Designing an antibody against a mosquito odorant-binding protein

The target is odorant-binding protein 10 from the mosquito Aedes aegypti. The site is mostly helical, with a few loop residues, and mixes hydrophobic side chains with many charged ones. Every structure here is modeled and every effect on binding is computed, not measured.

Target sequence: ADDLSKIPEIKGYELHCIEASGITESSAKKLRNGDDIASPDQSIKCYVQCFFSKLRLMNEKGVVQKDKVLSLLGKLMEEDKAKKLAEKCDLRRTNPCDTAYAMYDCYRQNKAKLL

Starting antibody Fv: VH: QVQLVQSGAEVKKPGASVKVSCKASGYTFTRYFMNWVRQAPRQGLEWMGMIYPGDDYIRYAQKFKDRVTMTRDTSTSTVYMELSSLRSEDTAVYYCARDLTVGGILIPFNYWGQGTLVTVSS VL: DIVMTQTPLSLSVTPGQPASISCRSSESDDYFPVDDQLYWYLHKPGQPPQLLIYLVSNRFSGVPDRFSGSGSGTDFTLKISRVEAEDVGVYYCMQAVFFPFTFGGGTKVEIK

Predicted starting complex, target first:
């Protein structure tokens, strides 16, 4: 299991964000597994934003919290790798859901599990 | 309203297995976590594991991982805990306990079953 | 596993007097992304345990306001401002930050 799997609250975040976004349990499982999603719809992206907000990676206004992102990555990997990956995946889009999904997908492609 | 009704007391010999049931009512069974917690005589409370009946999510305490199996039957709203290779140290009252979820926050063990005494003796 | 240490192991309290129970976690919790997941339960003889306090300081529904919780980091406290006969039992703290969930060893509260 991944480091996040050792935190009981994480399952609660998943269940909450499924309800809030309206995605299917199957879609949530694909995101958790890091499966490629060819054409993610807005609900999937907003699920990711919801989850990132629960992790405090984004604040209530949808602004990315860079110090929190780096802190979480530092618990999952070496500090130098964490800094490089955080810089690489510091992607911005026009709204929080698109931003959250862009960041998630970047980390997924670099084999870092944030879900 | 919310009720968790457990199966009756059991007496077992060392090496045997026991399967305790916990029947839930008064709420949507598949939307709340269920835990198993035990208390040996003159001992504190010890968490054994949890199951989310709505999907395949199960977590066991490492101490019990090789000996415990938790299952559920959604048609009867019942969770089960089976503990194998019983030892005298497994003599305890076994409780099922449901979590509450509010806004995605888990509040552990807000409702408890009545307890099931399992006695392991030669 | 996180070890939760409760003190004292027992209290004998005159009715109407305050009581205070300490709970300390064995690890300096570096638990970003979650907040303190600290809970208090009361286990009365012949009954299952009951939830008193959730998330450090919040009283569960129906719990009298003489019960209060506080703390952060590794040090947490449950206070009973005026102990009553119905408060007799064993009090447990419990952490839910990391699996496995772990309880403190318990504090027995008695009326003298």

H: and L: mark the heavy and light chains, and residues without a prefix belong to the target. Numbering is sequential along each chain. Each design is compared with the parent sequence, the best one so far.

At the start, the heavy chain covers K11 and L15, while the light chain meets K6 through E9 and a patch including L55, R56, L72 and K75.

The first design combines H:T101L, H:L106Y and L:Y31F, and computed binding stays about level. The antibody shifts, and H:Y106 lacks the leucine's backbone hydrogen bond to E9. L:F31 meets L55 and H:L101 grazes G12, where neither predecessor had a steady contact. Gains and losses may cancel, and the parent sequence stays.

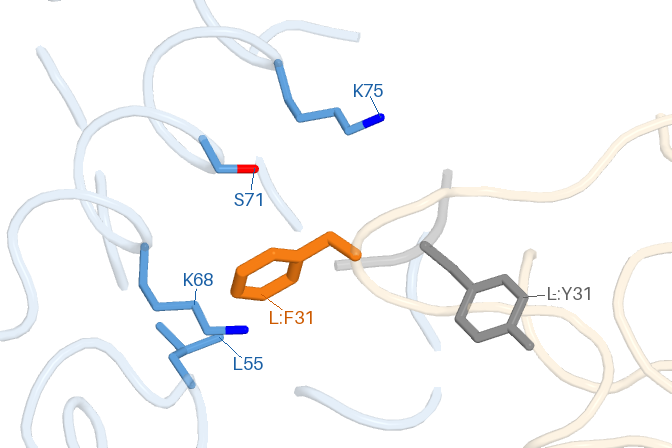
L:Y31F near L55, K68, S71 and K75, with the old side chain gray, the new one orange and target residues blue. Throughout, dashed lines are the polar contacts of just the one model drawn; the text counts only contacts that most of the models share.

With H:F33V, H:L106Y and L:F101I, the next design ranks slightly higher. The smaller H:V33 largely withdraws from K11 and L15, H:Y106 trades the backbone bond for packing against P8 and E9, and L:I101 still rests on P8. The antibody shifts, adding a hydrogen bond from H:Y52 to E25 and a salt bridge from H:D55 to R32. No single mutation can take the credit, and all three enter the parent sequence.

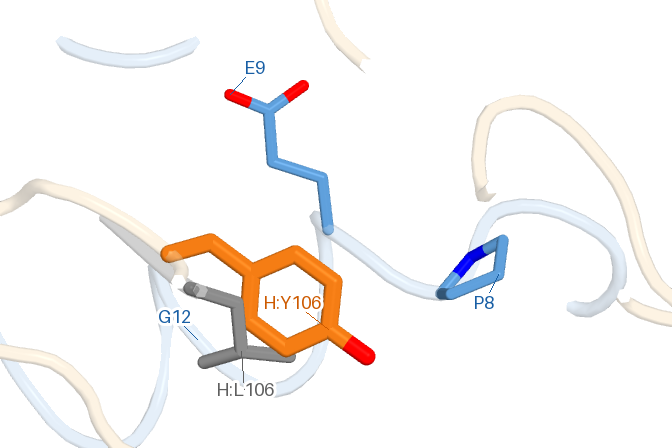
H:L106Y beside P8, E9 and G12.

Together, L:D30W, L:F99Y and L:I101Y leave predicted binding about the same. The tryptophan gives up a salt bridge to K75. L:Y99 loses I7 but keeps its backbone hydrogen bond with K6, and both tyrosines lie against P8, which seems to accept various large neighbors. None is kept.

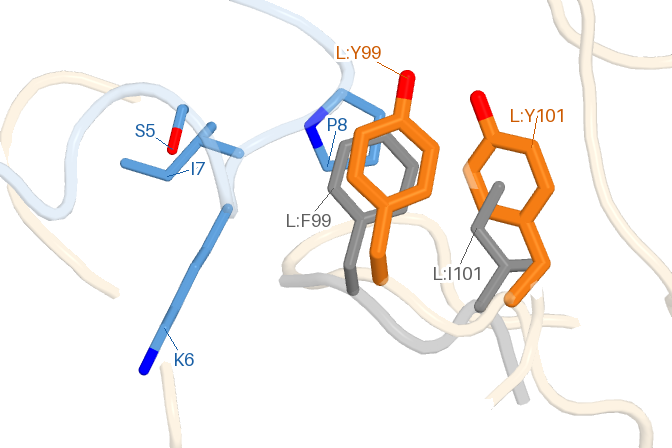
L:F99Y and L:I101Y along S5, K6, I7 and P8.

A design carrying H:R59T, L:A96K and L:F98D is predicted to bind far worse and is dropped. In the parent sequence, H:R59 hydrogen-bonds to the S5 backbone, L:A96 sits at the edge of P8 and E9, and L:F98 covers I7. New charges beside the nonpolar I7 and P8 could be costly, but the mutant cannot be placed reliably, so its contacts offer no explanation.

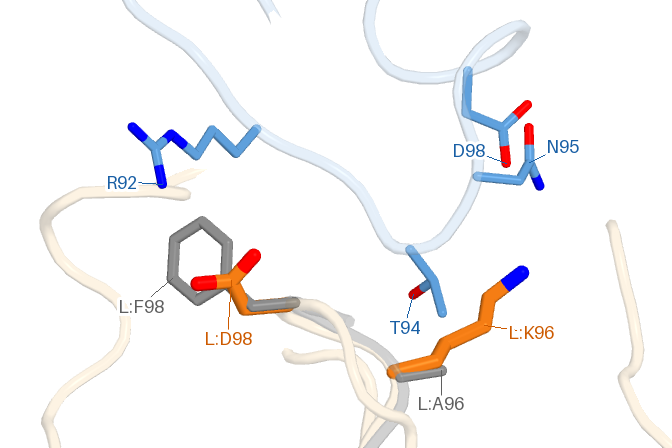
L:A96K and L:F98D with target R92, T94, N95 and D98, the parent antibody overlaid on the new pose.

H:D55Y alone makes little difference to the ranking. The aspartate forms salt bridges with K11 and R32 but sits near the like-charged E14. Tyrosine hydrogen-bonds to all three and leans on E25 and R32. Removing attraction and repulsion together may be an even trade, and the aspartate stays.

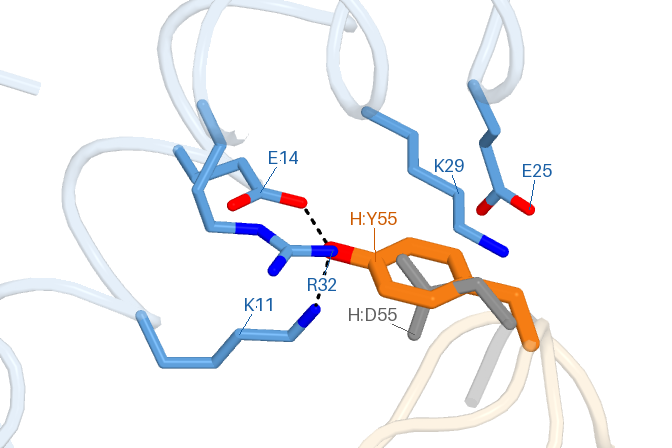
H:D55Y among K11, E14, E25, K29 and R32.

L:Q37R, in CDR-L1, is predicted to improve binding. The glutamine's hydrogen bond to E9 becomes a salt bridge. Pairing the glutamate with a full positive charge appears to outweigh bringing that charge near R56. This mutation joins the parent sequence.

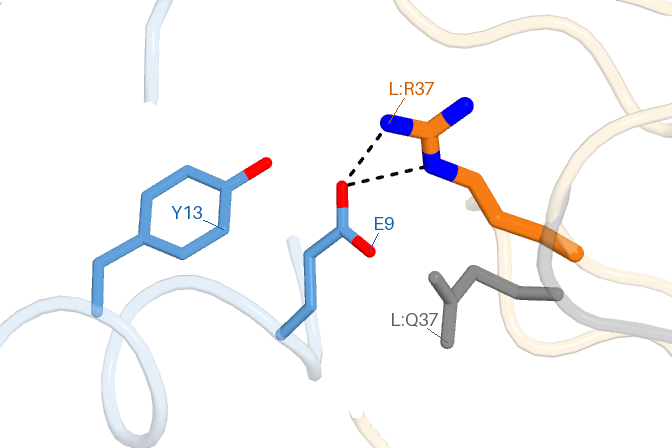
L:Q37R next to E9 and Y13.

Computed binding hardly moves with H:T101S in CDR-H3. Threonine rests against G12, while serine, a methyl group smaller, only brushes it. That small contact seems to count for little, and the mutation is not kept.

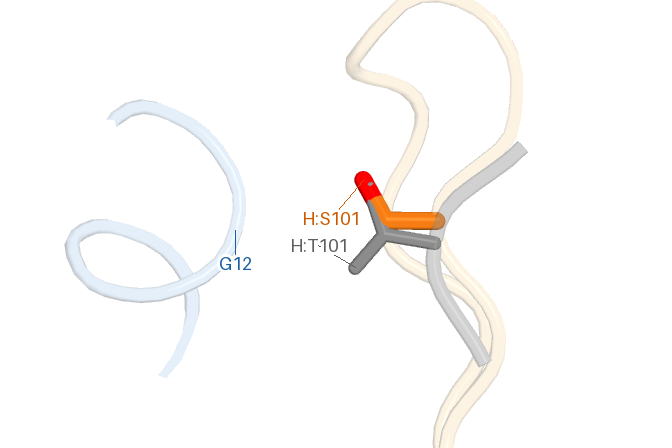
H:T101S facing G12.

L:F99M, in CDR-L3, gives a comparable predicted binder. Methionine lets go of I7 but retains the packing against K6 and P8. The hydrogen bond with K6 also survives, and since it joins two backbones, it may explain the tolerance. The parent sequence keeps phenylalanine.

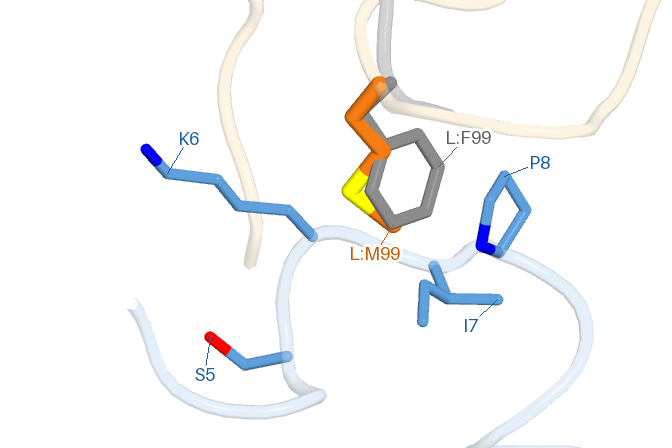
L:F99M alongside S5, K6, I7 and P8.

When H:Y106L, L:Y31F and L:F99W are combined, computed binding goes down. H:L106 holds P8 but loses E9, and L:W99 loses I7. In the parent sequence, L:Y31 now nestles among L55, R56, K68, S71, L72 and K75, with hydrogen bonds to the first two, whereas phenylalanine here keeps only L72 and K75. Any of these losses could contribute, and the design is set aside.

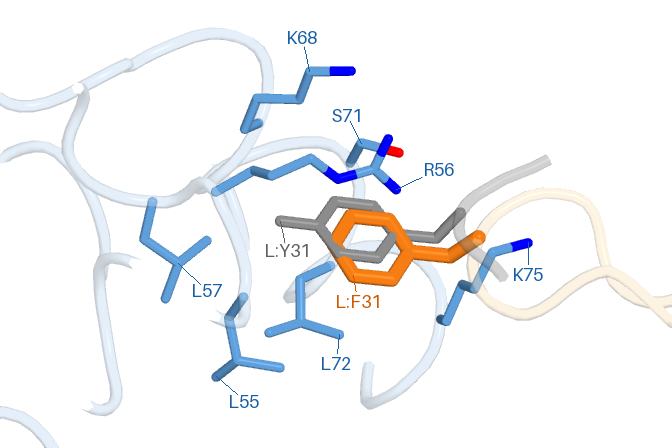
L:Y31F with L55, R56, L57, K68, S71, L72 and K75.

L:V97M has a roughly neutral predicted effect. Valine and methionine both just skim K6, I7 and P8, so the longer side chain apparently finds nothing more to hold. Valine remains.

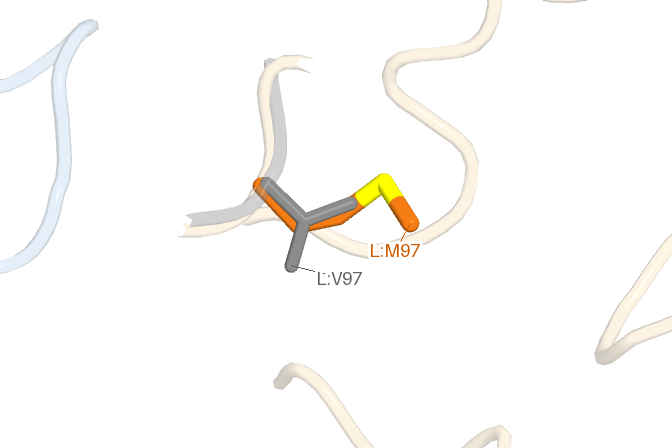
L:V97M, with no target residue close enough to draw.

The CDR-L1 mutations L:D29R, L:Y31D and L:R37H make a far poorer predicted binder. L:R29 loses the salt bridge to K75, L:D31 retains only K75 of the tyrosine's partners, and L:H37 reduces the E9 salt bridge to a hydrogen bond. Losing charge pairs and aromatic packing at once is a likely cause, though their shares cannot be separated. None carries forward.

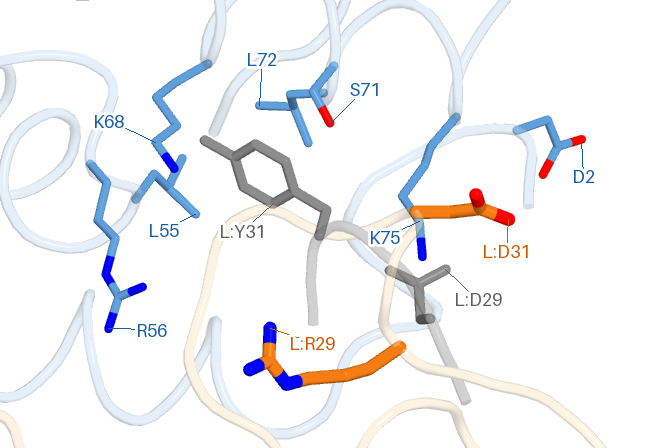
L:Y31D and L:D29R with D2, L55, R56, K68, S71, L72 and K75.

On its own, L:Y31F ranks about level with the parent sequence. The hydroxyl's bond to the L55 backbone disappears, but the ring stays against L55, K68, S71 and L72, and the backbone bond to R56 holds. This suggests that the ring matters more than the hydroxyl, and that this mutation alone does not explain the drop seen alongside H:Y106L and L:F99W. Tyrosine is retained.

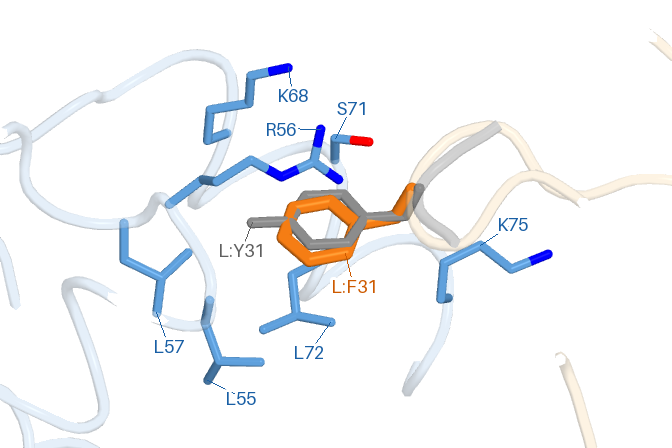
L:Y31F amid L55, R56, L57, K68, S71, L72 and K75.

Replacing three glycines through H:G54R, H:G103N and H:G104L is predicted to impair binding greatly. The new contacts look reasonable and do not explain it: H:R54 turns a faint touch on E25 into a salt bridge, H:N103 gains a backbone bond to K54, and H:L104 swaps backbone bonds to H16 and K54 for packing against K54. The antibody does shift, and H:Y52 loses its bond to E25. Perhaps these loops need glycine's small size or backbone freedom. The glycines stay.

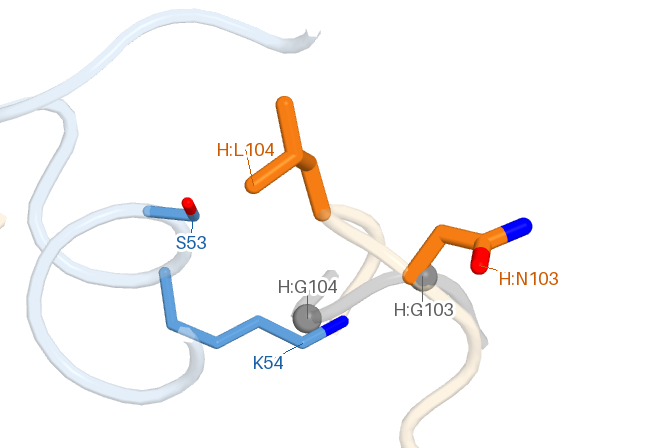
H:G104L and H:G103N near S53 and K54, the parent antibody overlaid on the new pose.

The design with H:T101Y is predicted to bind slightly better. Tyrosine keeps the threonine's contact with G12 and extends to L15. Glycine leaves room on a helix surface, and the ring plausibly lies across that space to reach the leucine. The mutation is kept.

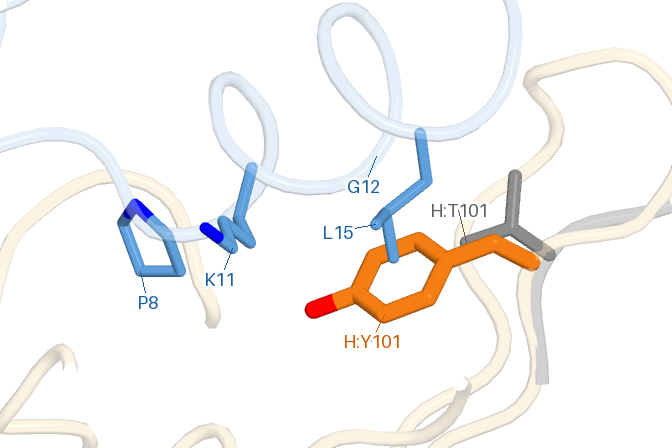
H:T101Y with P8, K11, G12 and L15.

The best design overall carries H:F33V, H:T101Y, H:L106Y, L:Q37R and L:F101I. It ranks far higher than the starting antibody, and its interface is predicted with confidence.

Final sequence: VH: QVQLVQSGAEVKKPGASVKVSCKASGYTFTRYVMNWVRQAPRQGLEWMGMIYPGDDYIRYAQKFKDRVTMTRDTSTSTVYMELSSLRSEDTAVYYCARDLYVGGIYIPFNYWGQGTLVTVSS VL: DIVMTQTPLSLSVTPGQPASISCRSSESDDYFPVDDRLYWYLHKPGQPPQLLIYLVSNRFSGVPDRFSGSGSGTDFTLKISRVEAEDVGVYYCMQAVFFPITFGGGTKVEIK

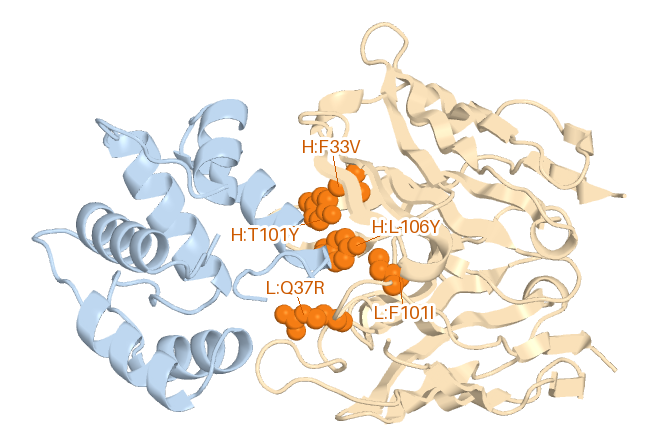
The whole final complex, with the target pale blue, the antibody pale orange and side chains that differ from the start as orange spheres.

The predictions favor a binder that matches this target's charges and covers the nonpolar surface between them. The clearest single gain comes from L:R37 opposite E9. Acidic L:D29 pairs with K75, and H:D55 with K11 and R32, although tyrosine does about as well in place of H:D55. Aromatic rings supply much of the packing: H:Y101 over G12 and L15, H:Y106 on P8 and E9, H:Y52 and H:Y57 around K11, and tyrosine or phenylalanine at L:31 beside L72. Along K6 to P8, L:F98, L:F99 and L:I101 provide hydrophobic cover, and the latter two tolerate some other bulky side chains.

The warnings come from combined mutations, so they apply to groups. The predictions disfavor adding charges to CDR-L3 while removing H:R59, stripping CDR-L1 of its salt bridges and the ring at L:31, and replacing the glycines at H:54, H:103 and H:104 with larger residues.